# Fitting a two-helix minibinder to ImmR

A surface that mixes grease and charge is awkward to bind. Its isoleucines and leucines call for close-fitting hydrophobic partners, while the glutamates, arginines and exposed backbone beside them give up water reluctantly unless another polar group takes its place. That is the problem posed by this site on ImmR, a helix-turn-helix transcriptional regulator from Dorea. All structures and binding outcomes here come from computer prediction, with nothing measured at the bench.

The target sequence: MDYKELGNRVREARTIYGITQSNLAERVGCSVQHISHIETGHTKASLPLLVKIANTLHVSVDYLLQDSLEENSSELSISIEVRSEKEKALIYSIVDGLRKGLDNFE

The starting binder, 72 residues long: DPDADLSPESRSLFRRLMNFLYKVHFVEKSKIRRAGRQGMSPEEVRRRERKLIEILHNTRERARRRLREMDQ

Predicted structure:
């Protein structure tokens, strides 16, 4: 298990989700120092804590463990379920903005 | 807390959008890492990885703002 890469993935997911280490620690029931040590790989996250982190960030455990898994997911599907026309308009606006951001980034 | 004050419908969409953003992160980071193996400098790899996170975070912020406005 590569705990340094796992910790980096936790930090990346937390940053994308948009909460602080302190807020994550509060939500999963541990100290902020414990979260910091997990994110740097100094502490091995227990499986129960890792599940709480994943649930809090709405990320799969597979995403957090990706660098320790040998499977290459060439079949990864990237899509968003649309449940109404109101949702469709919002999704279209968000995805368009993301695409423009990604295009300008290179 | 990004989804704490969202309606159940908006929270459902927000979580679907988060899953989408995590998948985009996976795919785009893989492309950057591949470019690194093909000769892109380590510094440029790190710069692009940092910028990718910034873009995704900003997208999440915009999505959350729009959903809060829709709930109003």
């Amino acid at each position: 298990m590569d705990y340094k890469e796992l910790g980096n993935r936790v930090r990346e997911a937390r940053t994308i989700y948009g909460i602080t280490q302190s807020n994550l620690a509060e939500r999963v029931g541990c100290s902020v120092q414990h979260i910091s040590h997990i994110e740097t790989g100094h502490t091995k996250a227990s499986l129960p804590l890792l599940v709480k982190i994943a649930n809090t960030l709405h990320v799969s455990v597979d995403y957090l463990l990706q660098d320790s898994l040998e499977e290459n997911s060439s079949e990864l599907s990237i899509s968003i379920e649309v449940r109404s026309e109101k949702e469709k308009a919002l999704i279209y606006s968000i995805v368009d903005g993301l695409r423009k951001g990604l295009d300008n980034f290179e | 807390d990004p989804d704490a004050d969202l309606s159940p419908e908006s929270r459902s969409l927000f979580r679907r959008l988060m899953n989408f953003l995590y998948k985009v992160h996976f795919v785009e980071k893989s492309k950057i890492r591949r470019a690194g193996r093909q000769g892109m400098s380590p510094e440029e790899v790190r710069r692009r990885e940092r910028k990718l996170i910034e873009i995704l975070h900003n997208t999440r912020e915009r999505a959350r703002r729009r959903l809060r406005e829709m709930d109003q």

The binder meets the target through a short opening loop and two helices. Each variant is compared with the parent, the best design up to that point, and replacements always refer to binder residues.

## S12Y/I53M

What happens with a tyrosine in the first helix and a methionine in the second? Predicted affinity falls with S12Y/I53M. Serine 12 hydrogen-bonds to target R83, whereas tyrosine only grazes target E81. Methionine keeps the isoleucine's contact with target T15 and I16 but misses E12. Nearby, binder K23 lets go of target S77 and I78. Either replacement could be responsible, and both are dropped.

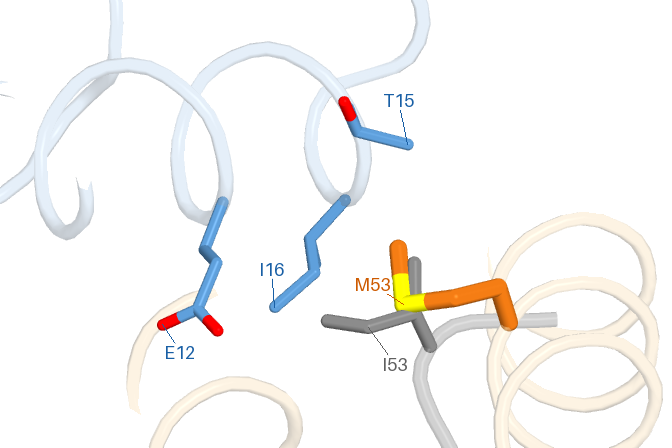
I53M beside target E12, T15 and I16, with the old side chain gray, the new one orange and the target's residues blue. Each close-up shows one of several predicted models, with close polar atoms joined by dashes; some don't hold up in repeat predictions, and the text doesn't count them.

## L13Y/F20I

Can the first helix gain a ring in one place and lose one in another? L13Y/F20I lowers predicted affinity. Leucine 13 lies against target E87, L90 and I91, and tyrosine retains only E87. Phenylalanine 20 spans target I78, I80, V95 and L98, but the shorter isoleucine reaches just I78 and I80. Both leave hydrophobic surface less well covered, a plausible reason for the decline, so the parent stays.

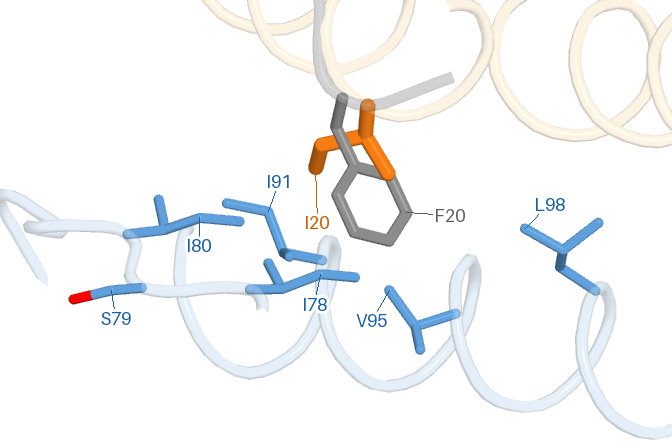
F20I among target I78, I80, I91, V95 and L98.

## K23Q/S30R

What if a positive charge moves further along the first helix? With K23Q/S30R, predicted affinity rises. Lysine 23 touches target L76 and I78 and bonds to the backbone of S77; glutamine keeps I78 and bonds to the backbone of S79 instead. Serine 30 has no steady partner, while arginine reaches target E71 for a salt bridge. Binder R16 and L17 also pick up target I80.

A neutral amide may suit this partly greasy loop better than a charge, though the new salt bridge could also explain the gain. Both replacements enter the parent.

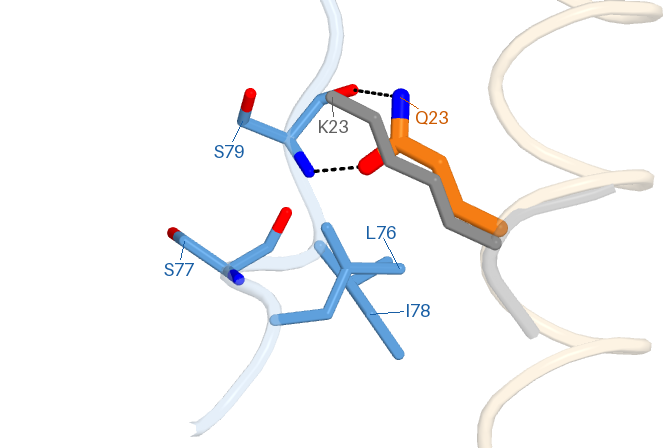
K23Q along target L76, S77, I78 and S79.

## P2V/R48S

Does it matter if the opening loop loses a proline and the second helix an arginine? Predicted affinity hardly moves for P2V/R48S. Valine keeps the proline's contact with target Y17 but not I19. Serine rests against target F105, which the arginine only brushes. These look like minor adjustments at the edges, and neither is kept.

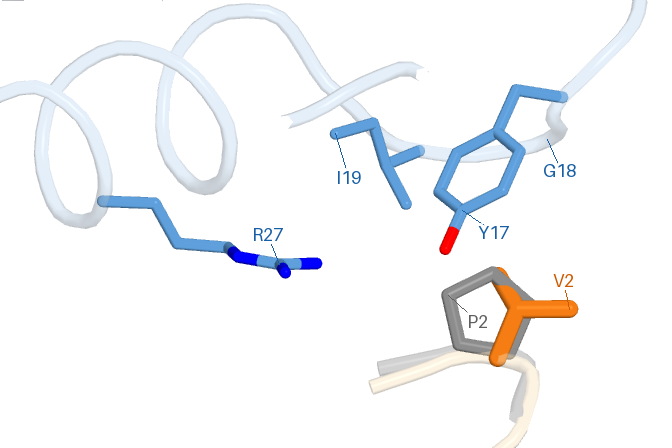
P2V near target Y17, I19 and R27.

## E28D/I55K

How does a shorter acid in the first helix fare alongside a new lysine in the second? Predicted affinity falls sharply with E28D/I55K. Glutamate 28 leans on target L102, whereas aspartate ends up near the like charge of target D103. Isoleucine 55 covers target L102 and F105, and lysine holds only L102. Repulsion and a charge placed on a greasy patch are both likely costs. The pair is discarded.

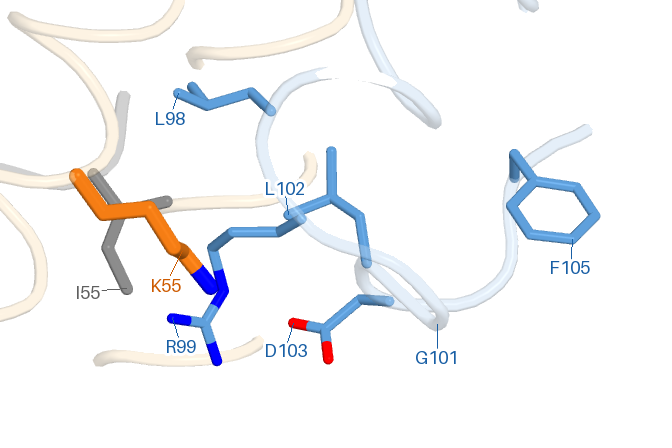
I55K beside target L98, G101, L102, D103 and F105.

## R16F/M18Y

Is there room for two more aromatic rings on the first helix? R16F/M18Y brings a steep fall in predicted affinity, and the binder can no longer be placed reliably. In the parent, arginine 16 forms a salt bridge with target E87 and bonds to the backbone of E81, neither of which a phenylalanine side chain can do. Methionine 18 nestles against target I16 and Y17, where a rigid ring might fit poorly. Without a trustworthy structure these remain guesses, and the parent stands.

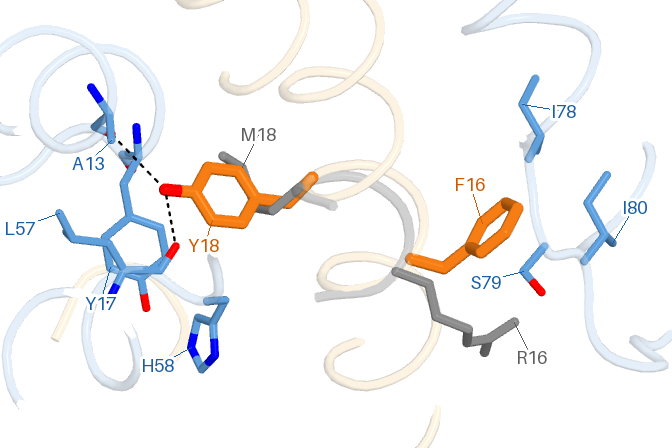
R16F/M18Y with target A13, Y17, L57, H58, I78, S79 and I80.

## K51E/R66M

What comes of removing two positive side chains from the second helix? K51E/R66M leaves predicted affinity about where it is. Glutamate lies against target F105 just as lysine does. Methionine gives up the arginine's hydrogen bond to target S93, but keeps L90 and adds I94, perhaps an even trade of polar for hydrophobic contact. Neither is carried forward.

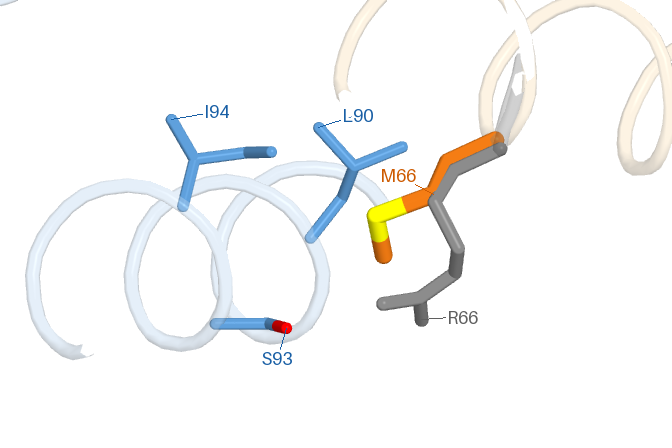
R66M next to target L90, S93 and I94.

## L13Y/R66F

How about an aromatic replacement in each helix? Predicted affinity drops heavily for L13Y/R66F. Tyrosine 13 finds a hydrogen bond to target S84 but loses the leucine's contact with I91. Phenylalanine 66 sits against target A89 and L90, without the bond to S93. Binder S12 and R16 also lose their bonds to target R83 and the E81 backbone.

Both variants containing L13Y decline and disturb these neighbors, which suggests that the ring fits badly, although it is never tested alone. The parent is unchanged.

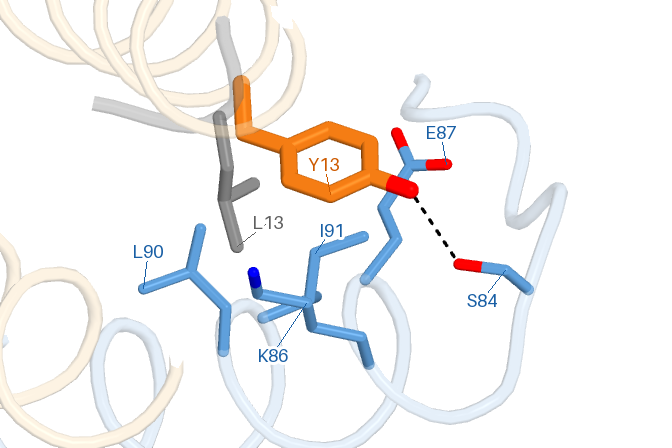
L13Y among target S84, K86, E87, L90 and I91.

## L17M/R60H

Does methionine in the first helix with histidine in the second make a difference? Predicted affinity holds steady with L17M/R60H. Methionine extends the leucine's contact from target I80 to I91 and I94. Histidine, like arginine, lies against target Y17 and bonds to its backbone. Binder R15, meanwhile, loses its bond to target H58. The added contact brings no net benefit, and the variant is set aside.

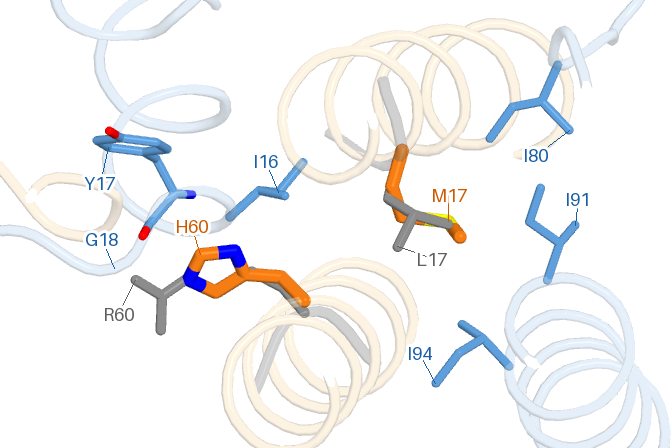
L17M/R60H with target I16, Y17, I80, I91 and I94.

## H57A

What does trimming a histidine to alanine do in the second helix? H57A raises predicted affinity substantially. The histidine hydrogen-bonds to the backbone of target T15, while alanine merely skims T15 and I16, so the contacts do not explain the gain. Alanine favors helices, and it may also relieve crowding or spare a polar ring the cost of shedding water. H57A joins K23Q/S30R in the parent.

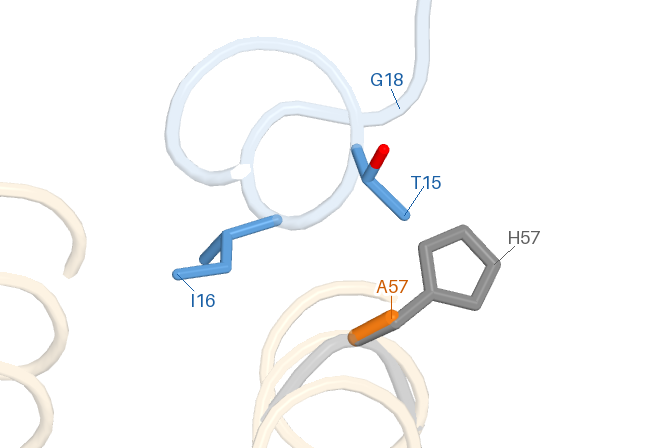
H57A facing target T15, I16 and G18.

## D1N

Does the binder's first residue need its acidic side chain? Predicted affinity is essentially unchanged by D1N. Aspartate forms a salt bridge with target R27, and asparagine hydrogen-bonds to target Y17 instead. A flexible chain end may simply gain little from either partner. The aspartate stays.

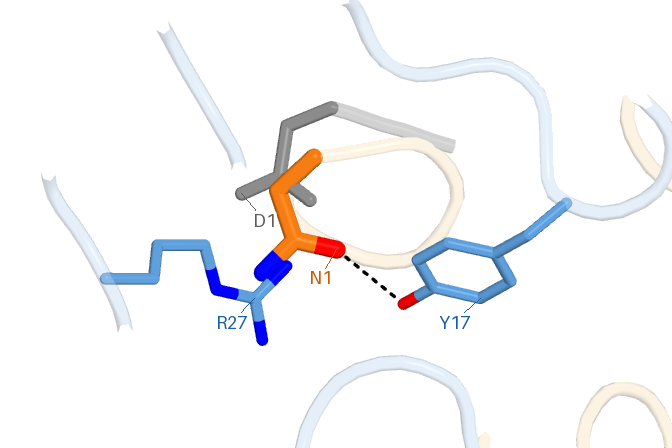
D1N near target Y17 and R27.

## D3E/A35K

What do longer charged side chains offer in the opening loop and first helix? D3E/A35K makes little difference to predicted affinity. Glutamate hydrogen-bonds to target Y17 and H58, which aspartate scarcely reaches. Lysine brushes target E106, where alanine has no lasting contact. Elsewhere, binder I55 slips off target L102. The new bonds may only replace those made with water, and neither replacement is adopted.

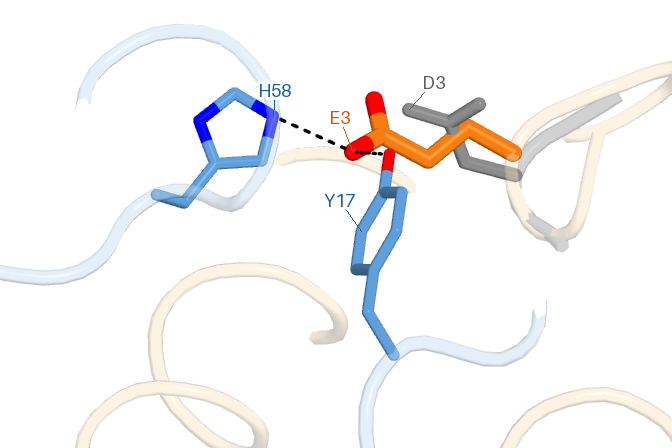
D3E beside target Y17 and H58.

## E28T

Can threonine stand in for a glutamate in the first helix? Predicted affinity stays level with E28T. In this parent the glutamate has no steady target contact, and threonine only grazes target F105. The position appears not to need an acid, which casts some suspicion on I55K in the earlier pair without ruling out repulsion from E28D. The glutamate remains.

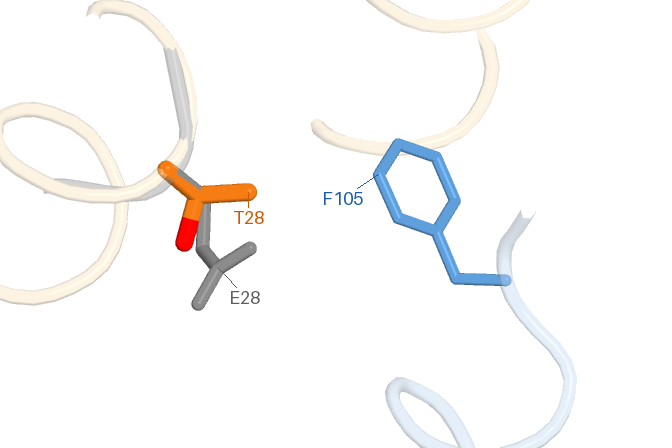
E28T near target F105.

## H25K

What if a first-helix histidine becomes lysine? Predicted affinity falls a long way with H25K. The histidine fits against target E12 and I16 and hydrogen-bonds to Y63. Lysine might be expected to pair with E12, yet it finds no stable partner. The whole binder shifts, and its opening loop loses contacts with target Y17, I19 and R27. The compact polar ring probably helps fix the binder's position, and it is retained.

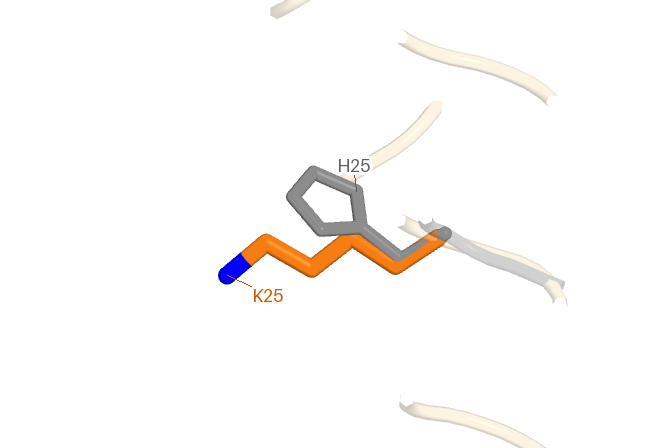
H25K, with the old binder laid onto the new pose and no target residue close enough to be drawn.

## Y22R/R60A

How does the design respond to gaining an arginine in the first helix and losing one from the second? Y22R/R60A produces a large fall in predicted affinity. Tyrosine 22 lies among target A13, I16, V59 and Y63, bonding to the backbone of A13 and L57. Arginine keeps V59 and Y63 and bonds to the H58 backbone, but brings a charge into a largely hydrophobic hollow. Alanine 60 forfeits backbone bonds to target I16 and Y17. Both may contribute, and neither survives.

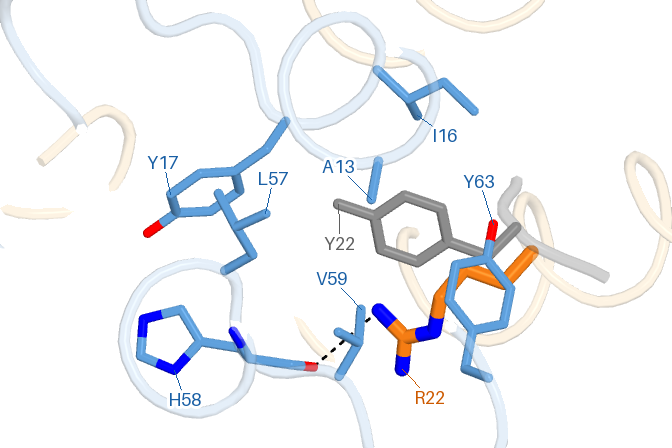
Y22R among target A13, I16, L57, H58, V59 and Y63.

## R30E/R60S

What happens when each helix gives up an arginine? Predicted affinity is much the same for R30E/R60S. Glutamate 30 loses the salt bridge to target E71. Serine 60 still bonds to the backbone of target I16 but leaves Y17, which binder D3 and F14 now engage.

Neither arginine seems essential. That hints that K23Q and Y22R matter more than their partners in the earlier pairs, though neither is isolated. The parent carries on.

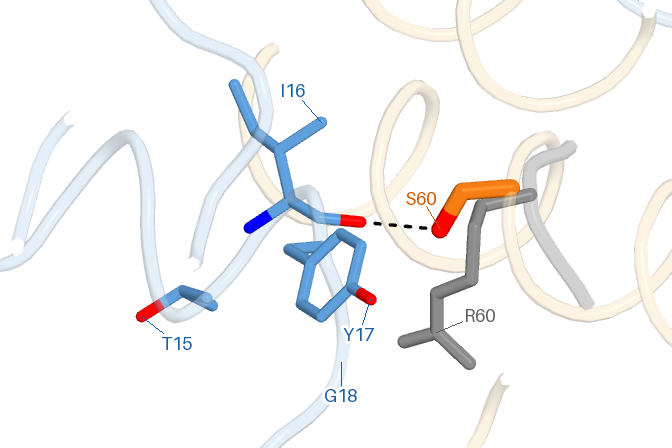
R60S beside target T15, I16, Y17 and G18.

## D3N/R16N

Can asparagine replace a charged residue in both the opening loop and the first helix? With D3N/R16N, predicted affinity falls. Asparagine 3 gains a hydrogen bond to target Y17. Asparagine 16 only skims target I80 and E81, losing the arginine's E87 salt bridge and E81 backbone bond. Binder S12 and Q23 lose their hydrogen bonds too. Since position 3 tolerates an earlier change, R16N is the likelier cause. Both are dropped.

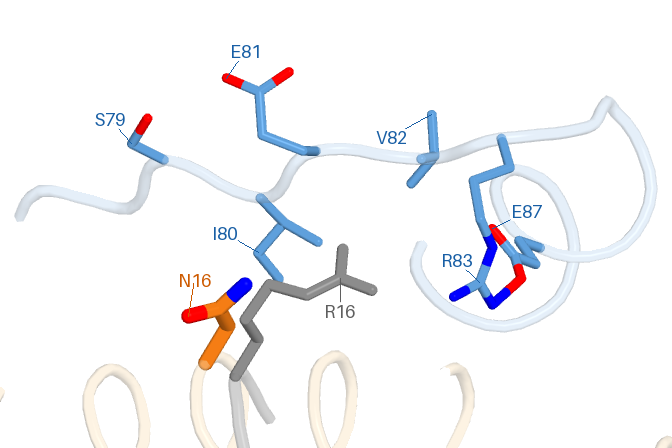
R16N near target I80, E81, R83 and E87.

## Y22G/R66L

What follows from glycine in the first helix and leucine in the second? Y22G/R66L reduces predicted affinity. Glycine leaves the tyrosine's hollow empty, making only slight contact with target V59 and Y63, and it tends to loosen helices. Leucine keeps target L90 but cannot bond to S93. The R66M variant loses that bond without penalty, so the missing tyrosine is the stronger suspect. The parent is kept.

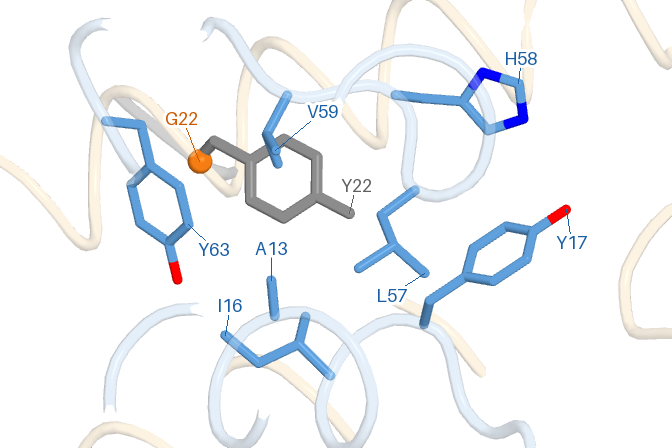
Y22G among target A13, I16, L57, V59 and Y63.

## What ImmR wants from a binder

The best design overall carries K23Q/S30R/H57A. Its predicted affinity is far above that of the starting binder, and its interface is modelled with confidence.

Its sequence: DPDADLSPESRSLFRRLMNFLYQVHFVEKRKIRRAGRQGMSPEEVRRRERKLIEILANTRERARRRLREMDQ

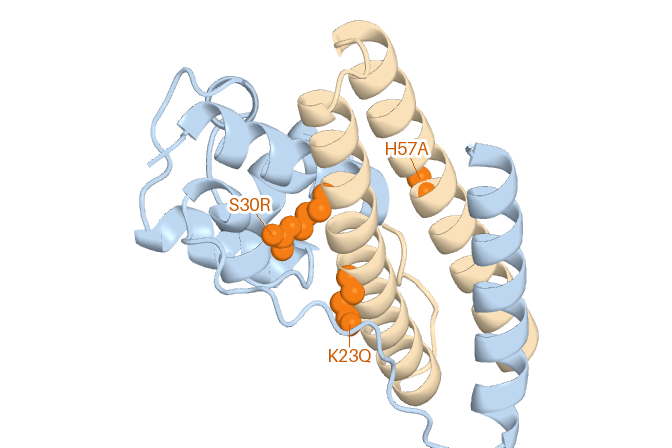
The whole final complex, with the target pale blue, the binder pale orange and the side chains that differ from the start as orange spheres.

The predictions favor a first helix that carries most of the interface. Binder H25 has the clearest support, as a compact polar ring between target E12, I16 and Y63. Paired replacements point to an aromatic residue at binder position 22 for the hollow by target A13 and V59, and a long positive side chain at 16 for target E87 and the E81 backbone. They also support keeping binder L13, F20 and I55 as hydrophobic cover for target I91, the I78/I80 region and L102/F105, respectively.

The computed gains come with a small alanine at binder position 57, opposite target T15 and I16, and with a neutral glutamine at 23 paired with arginine at 30. The opening loop and binder positions 30, 48, 51 and 60 accept some change, and extra peripheral contacts bring little. The predictions argue against putting charges on hydrophobic patches, forcing a bulky ring into position 13, or stripping away the side chains that bond to the target at 16, 22 and 25.